The patch of 7,8-dihydroneopterin aldolase (from Bacteroidota) covered by this binder has three parts: a short, largely acidic helix, a stretch of strands bearing aromatic side chains, and a loop rich in glycine and aspartate. The binder is a helical miniprotein of 73 residues.

Target sequence: MAKHTIEVNGIKCYSFHGCLVEEEKIGGHYTVNVSIVTNFEKSFKSDELKDTVDYVSINAIVKSEMDIRSKLIEHVGHRIIKRLKQEIKGIQSSKVKIIKHTPPIGGDVDDVAIIIEE

Starting binder: GLSRRVDFSNLEEIDEFLREVFREMEEKGMSRSEAFRMLYKYPLKNKLSRDDAVRLMKRFWEMYEERERRRQQ

Modelled complex:
Amino acid sequence: MAKHTIEVNGIKCYSFHGCLVEEEKIGGHYTVNVSIVTNFEKSFKSDELKDTVDYVSINAIVKSEMDIRSKLIEHVGHRIIKRLKQEIKGIQSSKVKIIKHTPPIGGDVDDVAIIIEE
Amino acid sequence: GLSRRVDFSNLEEIDEFLREVFREMEEKGMSRSEAFRMLYKYPLKNKLSRDDAVRLMKRFWEMYEERERRRQQ
Repeated sequence: MAKHTIEVNGIKCYSFHGCLVEEEKIGGHYTVNVSIVTNFEKSFKSDELKDTVDYVSINAIVKSEMDIRSKLIEHVGHRIIKRLKQEIKGIQSSKVKIIKHTPPIGGDVDDVAIIIEE
Repeated sequence: GLSRRVDFSNLEEIDEFLREVFREMEEKGMSRSEAFRMLYKYPLKNKLSRDDAVRLMKRFWEMYEERERRRQQ
């Protein structure tokens, strides 16, 4: 019933995702934001880590998956969502945004991003 | 310019090279993304190692962010 949110924002990654030779060999800059809806009401009184979601674990999952190259950042985002659900208890919903900075596409584009919400 | 030889194990040479890149950006009115794309071809074209290419691109990003901070003062 209670609906609480933990966010880990601005996770900076240097990763090798993408379909282009340059992306695979040179890599690029990414930012990942994670938002978890959960219930950590028990932690209000217990002050115990086991009664909330461990944001250190969230950061570790993101960094680990971003270190495994995929052609599509959608694929990486899906892997992150799956691991969050598998390894972190009490998730009511989760949202992952992966921002690819200076994408090698035509035009003057600062970034492209994907968002997966489950 | 961008075609000169650079010792990519030497941070001062990387910085000098990148200062020339930033000067060209300003002269041509290039955005960060345009300059990044121009520079992004350099490592493969000049057969830089992965480590050197990563170092160059990370340093470009750092210098660009620092310049943007100074402009916002």

At the outset, the binder's second helix runs from the target's loop (T102 to D110) to the target's helix (E22 to I26). Its third helix lies across the target's Y14, F16, H29 and H101.

All structures and outcomes here are computed, and none comes from a lab measurement. Each mutant is built on, and compared with, the best design so far, which we call the reference.

## S33N

The binder's S33, in the second helix, forms a hydrogen bond to the target's D108. According to the prediction, S33N makes the binder better at holding the target, and the mutant becomes the reference.

N33 keeps that bond and also reaches the target's D110 and the backbone of V109. Asparagine's longer, neutral amide probably suits this loop because it can donate hydrogen bonds to both acids.

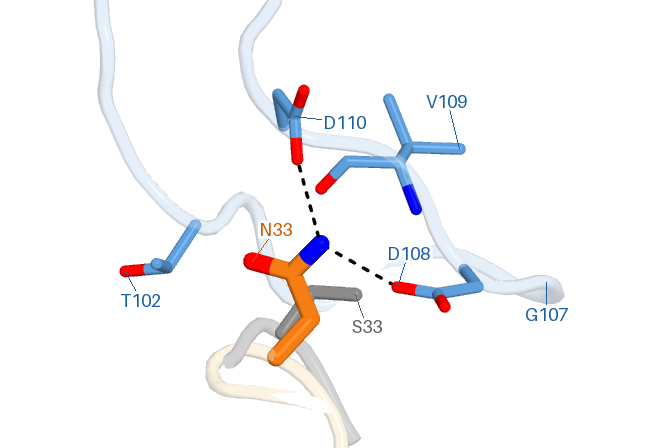
S33N beside the target's D108, V109 and D110, with the old side chain in gray, the new one in orange and target residues in blue. The close-ups each come from a single predicted structure, whose polar contacts are dashed; a bond that most other predictions lack is treated as absent in the text.

## W61Q

W61, in the binder's third helix, rests against the target's H29, H101 and T102. The predicted interaction of the W61Q mutant loses strength against the reference, so tryptophan stays.

Glutamine touches only H29. The binder's R32 also trades its salt bridge with the target's D110 for a hydrogen bond to T102. A narrow, flexible side chain probably cannot cover what the broad indole ring does.

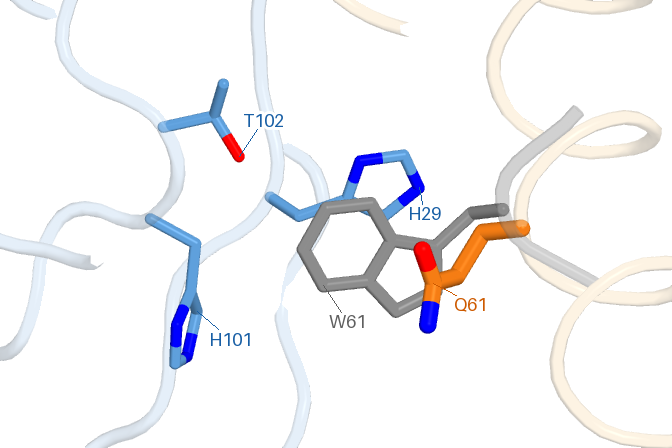
W61Q with the target's H29, H101 and T102.

## R32K, N33A and L44F

Three positions in the binder's second helix change together. R32 forms a salt bridge with the target's D110, N33 bonds to D108, V109 and D110, and L44 contacts E22 and K25. Adding these substitutions should make binding weaker, and none is kept.

K32 merely grazes the target's T102, A33 touches D108 without a hydrogen bond, and F44 shifts toward V21 and E22. Losing polar links to the acidic loop is a plausible cause, though no single substitution can be blamed.

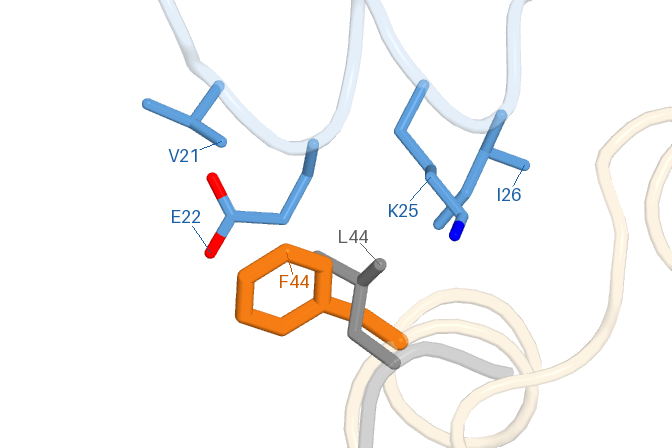
L44F with the target's V21, E22, K25 and I26.

## N33E

N33E puts a carboxylate in place of the binder amide that bonds to the target's D108, D110 and V109 backbone. With it applied, binding is predicted to be greatly reduced, and N33 stays.

The mutant has no reliable modelled position on the target, so there are no new contacts to read. The likely reason is repulsion: glutamate brings a negative charge toward the aspartates and cannot donate the hydrogen bonds they accept.

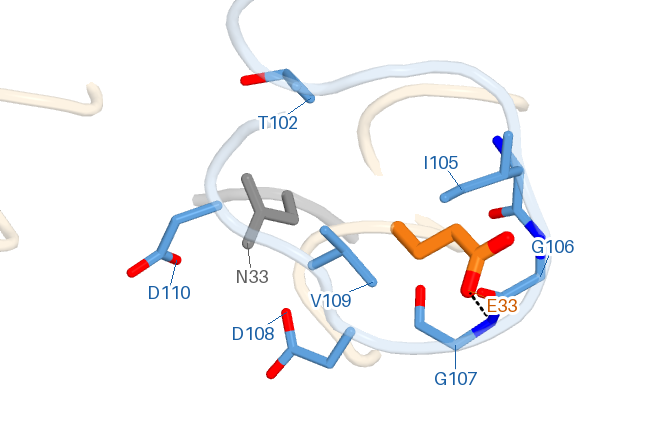
N33E with the target's loop, including D108, V109 and D110.

## R32H

Here the binder's R32, salt-bridged to the target's D110, changes alone. Our calculations indicate that R32H is about neutral toward complex formation, and the reference is unchanged.

Histidine only brushes D110. Meanwhile the binder's Y40 picks up the target's P104, and its A53 and M57 pick up I26. Either these contacts compensate or the salt bridge, which may be well exposed to water, contributes little.

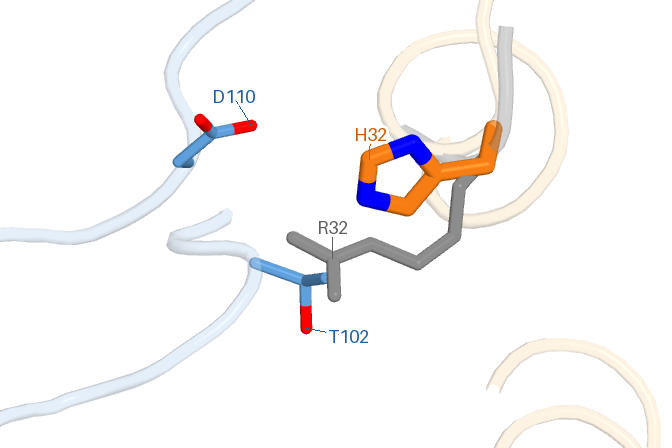
R32H with the target's T102 and D110.

## R37Y

The binder's R37, in the second helix, donates a hydrogen bond to the backbone of the target's G107. In the prediction, R37Y makes the binder worse at holding the target, so it is dropped.

Tyrosine leans on the target's P104 instead, and the binder's N33 loses its bond to D110. A flexible, positive side chain may suit this acidic loop and its exposed backbone better than a rigid ring does.

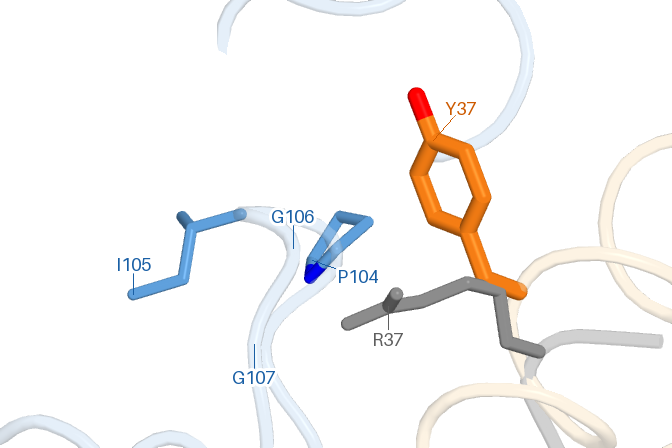
R37Y with the target's P104, I105, G106 and G107.

## E34R, Y40R and P43I

All three sit in the binder's second helix. E34 has no lasting contact with the target. Y40 lies against the target's E22 and I26 and bonds to the backbone of E22 and G27, while P43 touches I26. This mutant's computed interaction gains strength over the reference, and all three substitutions are carried forward.

R40 forms a salt bridge with E22, stays against I26 and bonds to the target's T102 backbone. I43 keeps the I26 contact, and R34 just skims D108. Arginines complement an acidic surface, and replacing proline may steady the helix, but the credit belongs to the set.

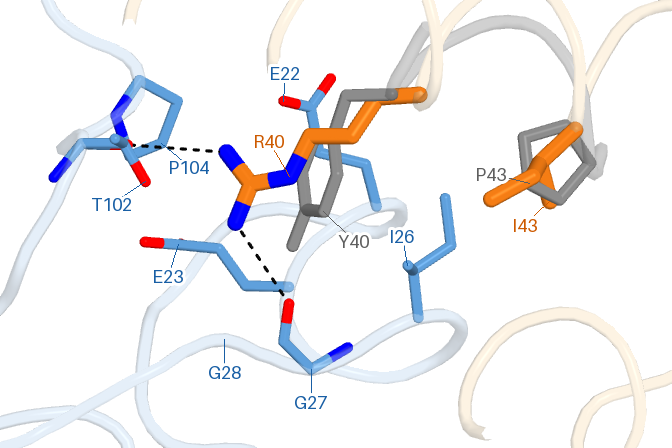
Y40R and P43I with the target's E22, I26, G27 and T102.

## F36N

In the reference, F36 of the binder's second helix presses against the target's H29 and T102. Swapping it for asparagine should make binding tighter, and F36N becomes the new reference.

N36 gives up H29 but both touches T102 and hydrogen-bonds to it. The binder's R40 and L44 gain contact with the target's E22, and its L48 backbone bonds to K25. R32 lets go of D110, and R40 of the T102 backbone. A small amide probably matches threonine's polar side chain better and may let the helix settle differently.

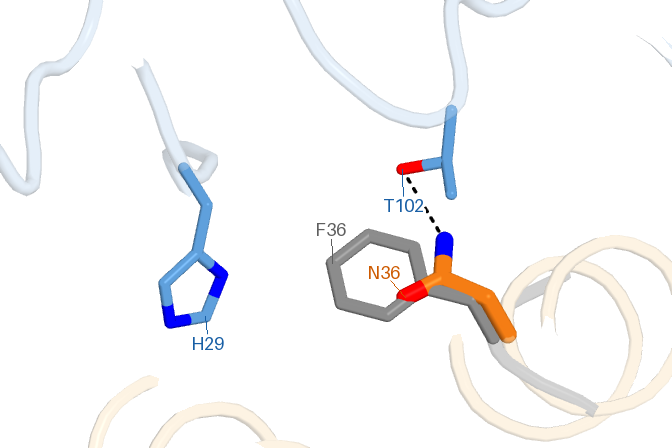
F36N with the target's H29 and T102.

## L48N, R50K and A53K

L48, in the loop before the binder's third helix, bonds through its backbone to the target's K25. Within that helix, R50 contacts the target's F16 and bonds to the E24 backbone, and A53 touches I26. With these three substitutions, predicted binding is sharply reduced, and the reference stands.

K50 keeps both of arginine's partners and adds K25, but neither N48 nor K53 holds a stable contact. A long, charged lysine may fit poorly where alanine meets I26, although this mutant cannot separate that from the change at 48.

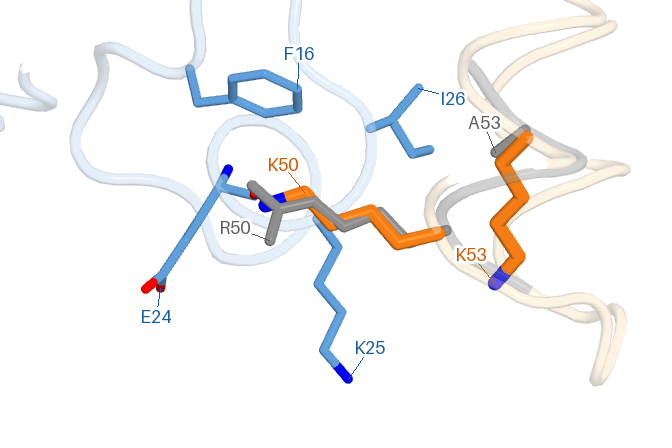
R50K and A53K with the target's F16, E24, K25 and I26.

## I43M

The binder's I43 sits against the target's I26. The calculations indicate that I43M disfavors complex formation, so isoleucine is retained.

Methionine still touches I26, and the binder's R34 gains a salt bridge with D108, but its L48 loses the bond to K25. The contacts do not clearly explain the result. Perhaps compact, branched isoleucine fits I26 more snugly than a flexible chain.

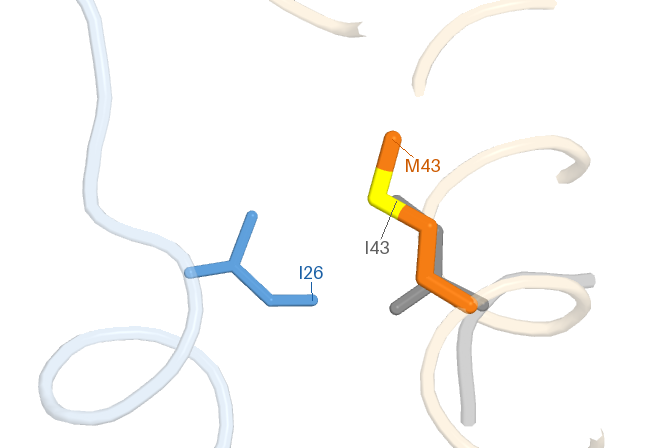
I43M with the target's I26.

## S31P, I43Q and K58E

The binder's S31, in the loop before the second helix, hydrogen-bonds to the target's D108. I43 contacts the target's I26, and K58, in the third helix, lies along Y14. According to the prediction, this trio leaves the binder worse at holding the target, and it is set aside.

Each new residue touches its predecessor's partner, but proline cannot donate the hydrogen bond. The binder's N33 turns from D108 and D110 to the backbone of P103 and I105, and R40 loses its salt bridge with E22. Those losses may explain the outcome, but cannot be pinned on one substitution.

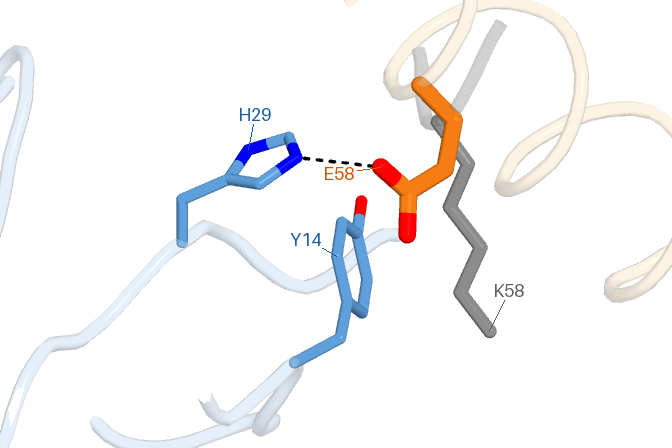
K58E with the target's Y14 and H29.

## R40N

The binder's R40 lies against the target's E22 and I26, forms a salt bridge with E22 and bonds to the G27 backbone. The modelled interaction of R40N loses a great deal of strength against the reference, so arginine stays.

N40 still touches both side chains and hydrogen-bonds to E22, but the salt bridge and the G27 bond are gone. So are the binder's bonds from N36 to T102 and from L48 to K25. Asparagine probably lacks the reach that tyrosine and arginine share here, as well as arginine's charge.

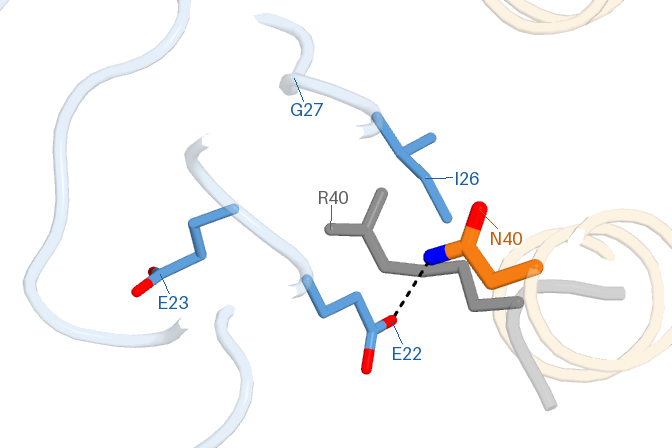
R40N with the target's E22, E23, I26 and G27.

## R37E, M57Q and K58A

In the reference, the binder's R37 only grazes the target's G106 and G107. M57, in the third helix, lightly touches Y14, I26 and H29, and K58 rests on Y14. Together these substitutions should make binding much weaker, and all are discarded.

E37 makes no persistent contact, Q57 meets Y14 and bonds through its backbone to H29, and A58 only brushes H29. The binder also loses contacts from L48 to K25 and from A53 to I26. Reversing a charge near the acidic loop and pulling lysine off Y14 could both contribute.

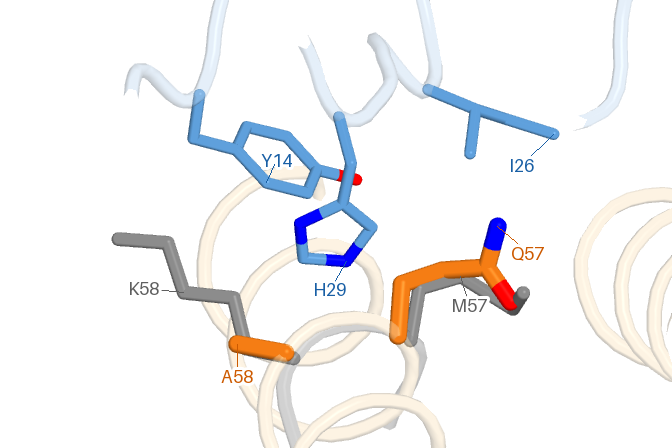
M57Q and K58A with the target's Y14, I26 and H29.

## R50M

The binder's R50 leans on the target's F16 and bonds to the E24 backbone. With R50M applied, binding is presumably maintained at about the same level, and the reference stays.

Methionine gives up both partners and touches the target's K25. Elsewhere, the binder's R32 gains contacts with H101 and the D110 backbone, while S31 and R40 lose some of theirs. These shifts may cancel out, but arginine's contacts here appear dispensable.

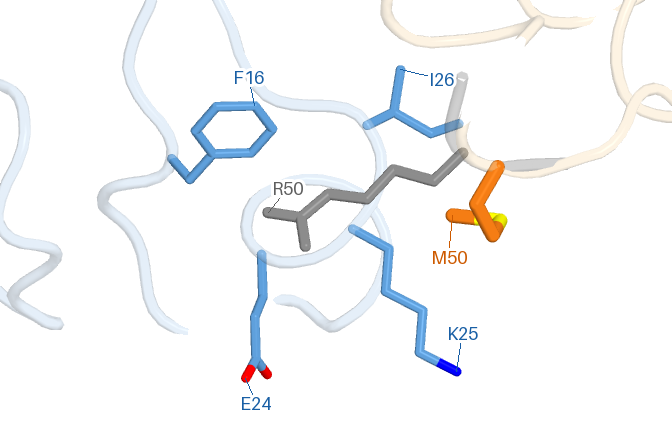
R50M with the target's F16, E24, K25 and I26.

## R50K

R50K keeps the positive charge at this binder position, where arginine meets the target's F16 and E24 backbone. Our calculations find it roughly neutral toward complex formation, and it is not adopted.

Lysine retains the F16 contact without the hydrogen bond, again suggesting that the bond matters little. The large predicted loss with L48N, R50K and A53K therefore probably involves position 48, position 53 or the combination.

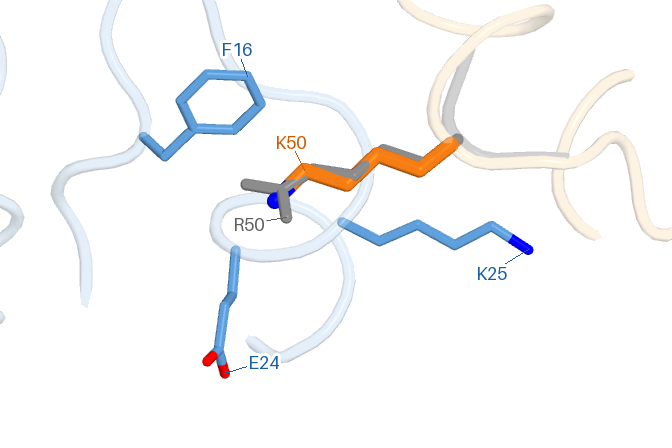
R50K with the target's F16, E24 and K25.

## W61T

The binder's W61 still spans the target's H29, H101 and T102. The prediction is that W61T makes the binder worse at holding the target, so tryptophan remains.

Threonine touches and hydrogen-bonds to H29 but reaches neither of the others. The binder's N36 also loses T102, and N33 loses D110. As with glutamine, the likely problem is lost coverage, which a new hydrogen bond does not repay.

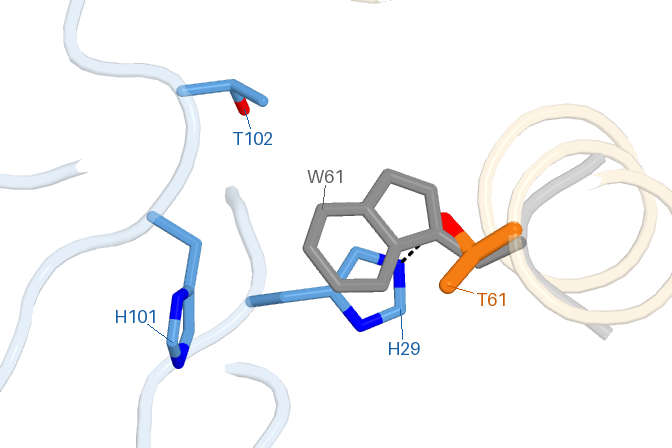
W61T with the target's H29, H101 and T102.

## L48Y

The binder's loop residue L48 engages the target's K25 through its backbone. The predicted interaction of L48Y roughly keeps the strength of the reference, and leucine is left in place.

Y48 makes the same bond, and no other contact changes. Since the link uses the main chain, there seems to be room for a different bulky, uncharged side chain.

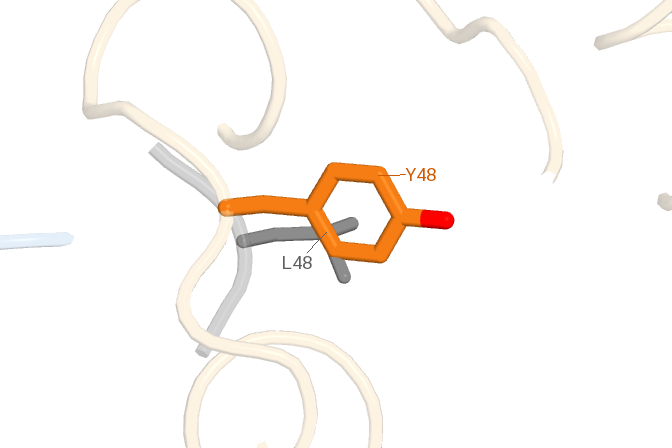
L48Y, with no target residue near enough to be drawn.

## L48D

L48D places a small, acidic side chain at the binder position whose backbone bonds to the target's K25. Adding it should make binding weaker, and it is not kept.

The backbone bond survives and the binder's R32 gains a contact with T102, so the contacts do not explain the loss. Aspartate may be unwelcome near the target's acidic helix, or may unsettle a binder loop that leucine and tyrosine both support.

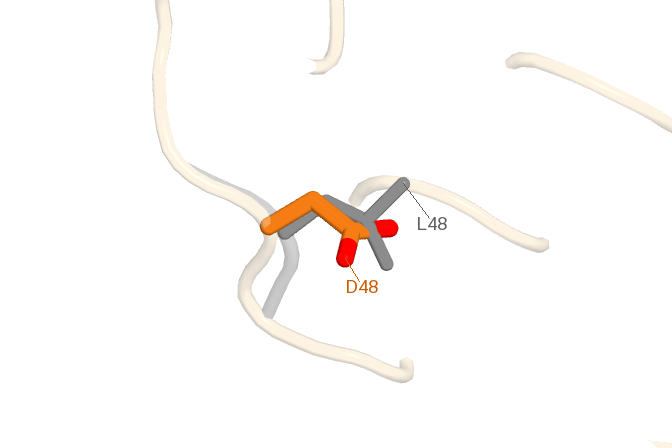
L48D, shown without target residues because none is close enough.

## What the target wants

The best design overall is the F36N mutant, which carries S33N, E34R, F36N, Y40R and P43I. It is predicted to bind far better than the starting binder, and its modelled interface is a confident one.

Final binder: GLSRRVDFSNLEEIDEFLREVFREMEEKGMSRNRANRMLRKYILKNKLSRDDAVRLMKRFWEMYEERERRRQQ

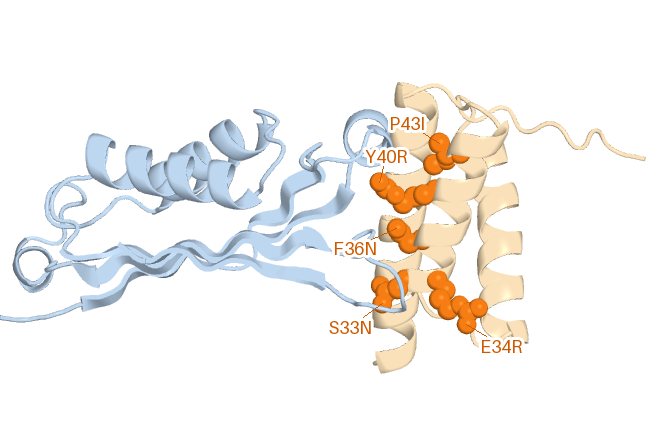
The whole final complex, with the target in pale blue, the binder in pale orange and the side chains that differ from the start as orange spheres.

At the target's loop, the predictions favor small, neutral hydrogen-bonding side chains: asparagine at binder position 33 for D108 and D110, asparagine at 36 for T102, and the original S31 beside D108. At the target's helix, they favor a long, positive arginine at 40 for E22 and isoleucine at 43 against I26, which the binder's L44 and A53 also contact. Over the strands, they favor a broad tryptophan at 61, with V54 and K58 retained against the target's Y14.

Binder positions 32 and 50 look tolerant, and 48 accepts leucine or tyrosine. The predictions argue most strongly against an acid at 33 or a short side chain at 40. They also disfavor aspartate at 48, tyrosine at 37, methionine at 43 and small polar replacements for W61.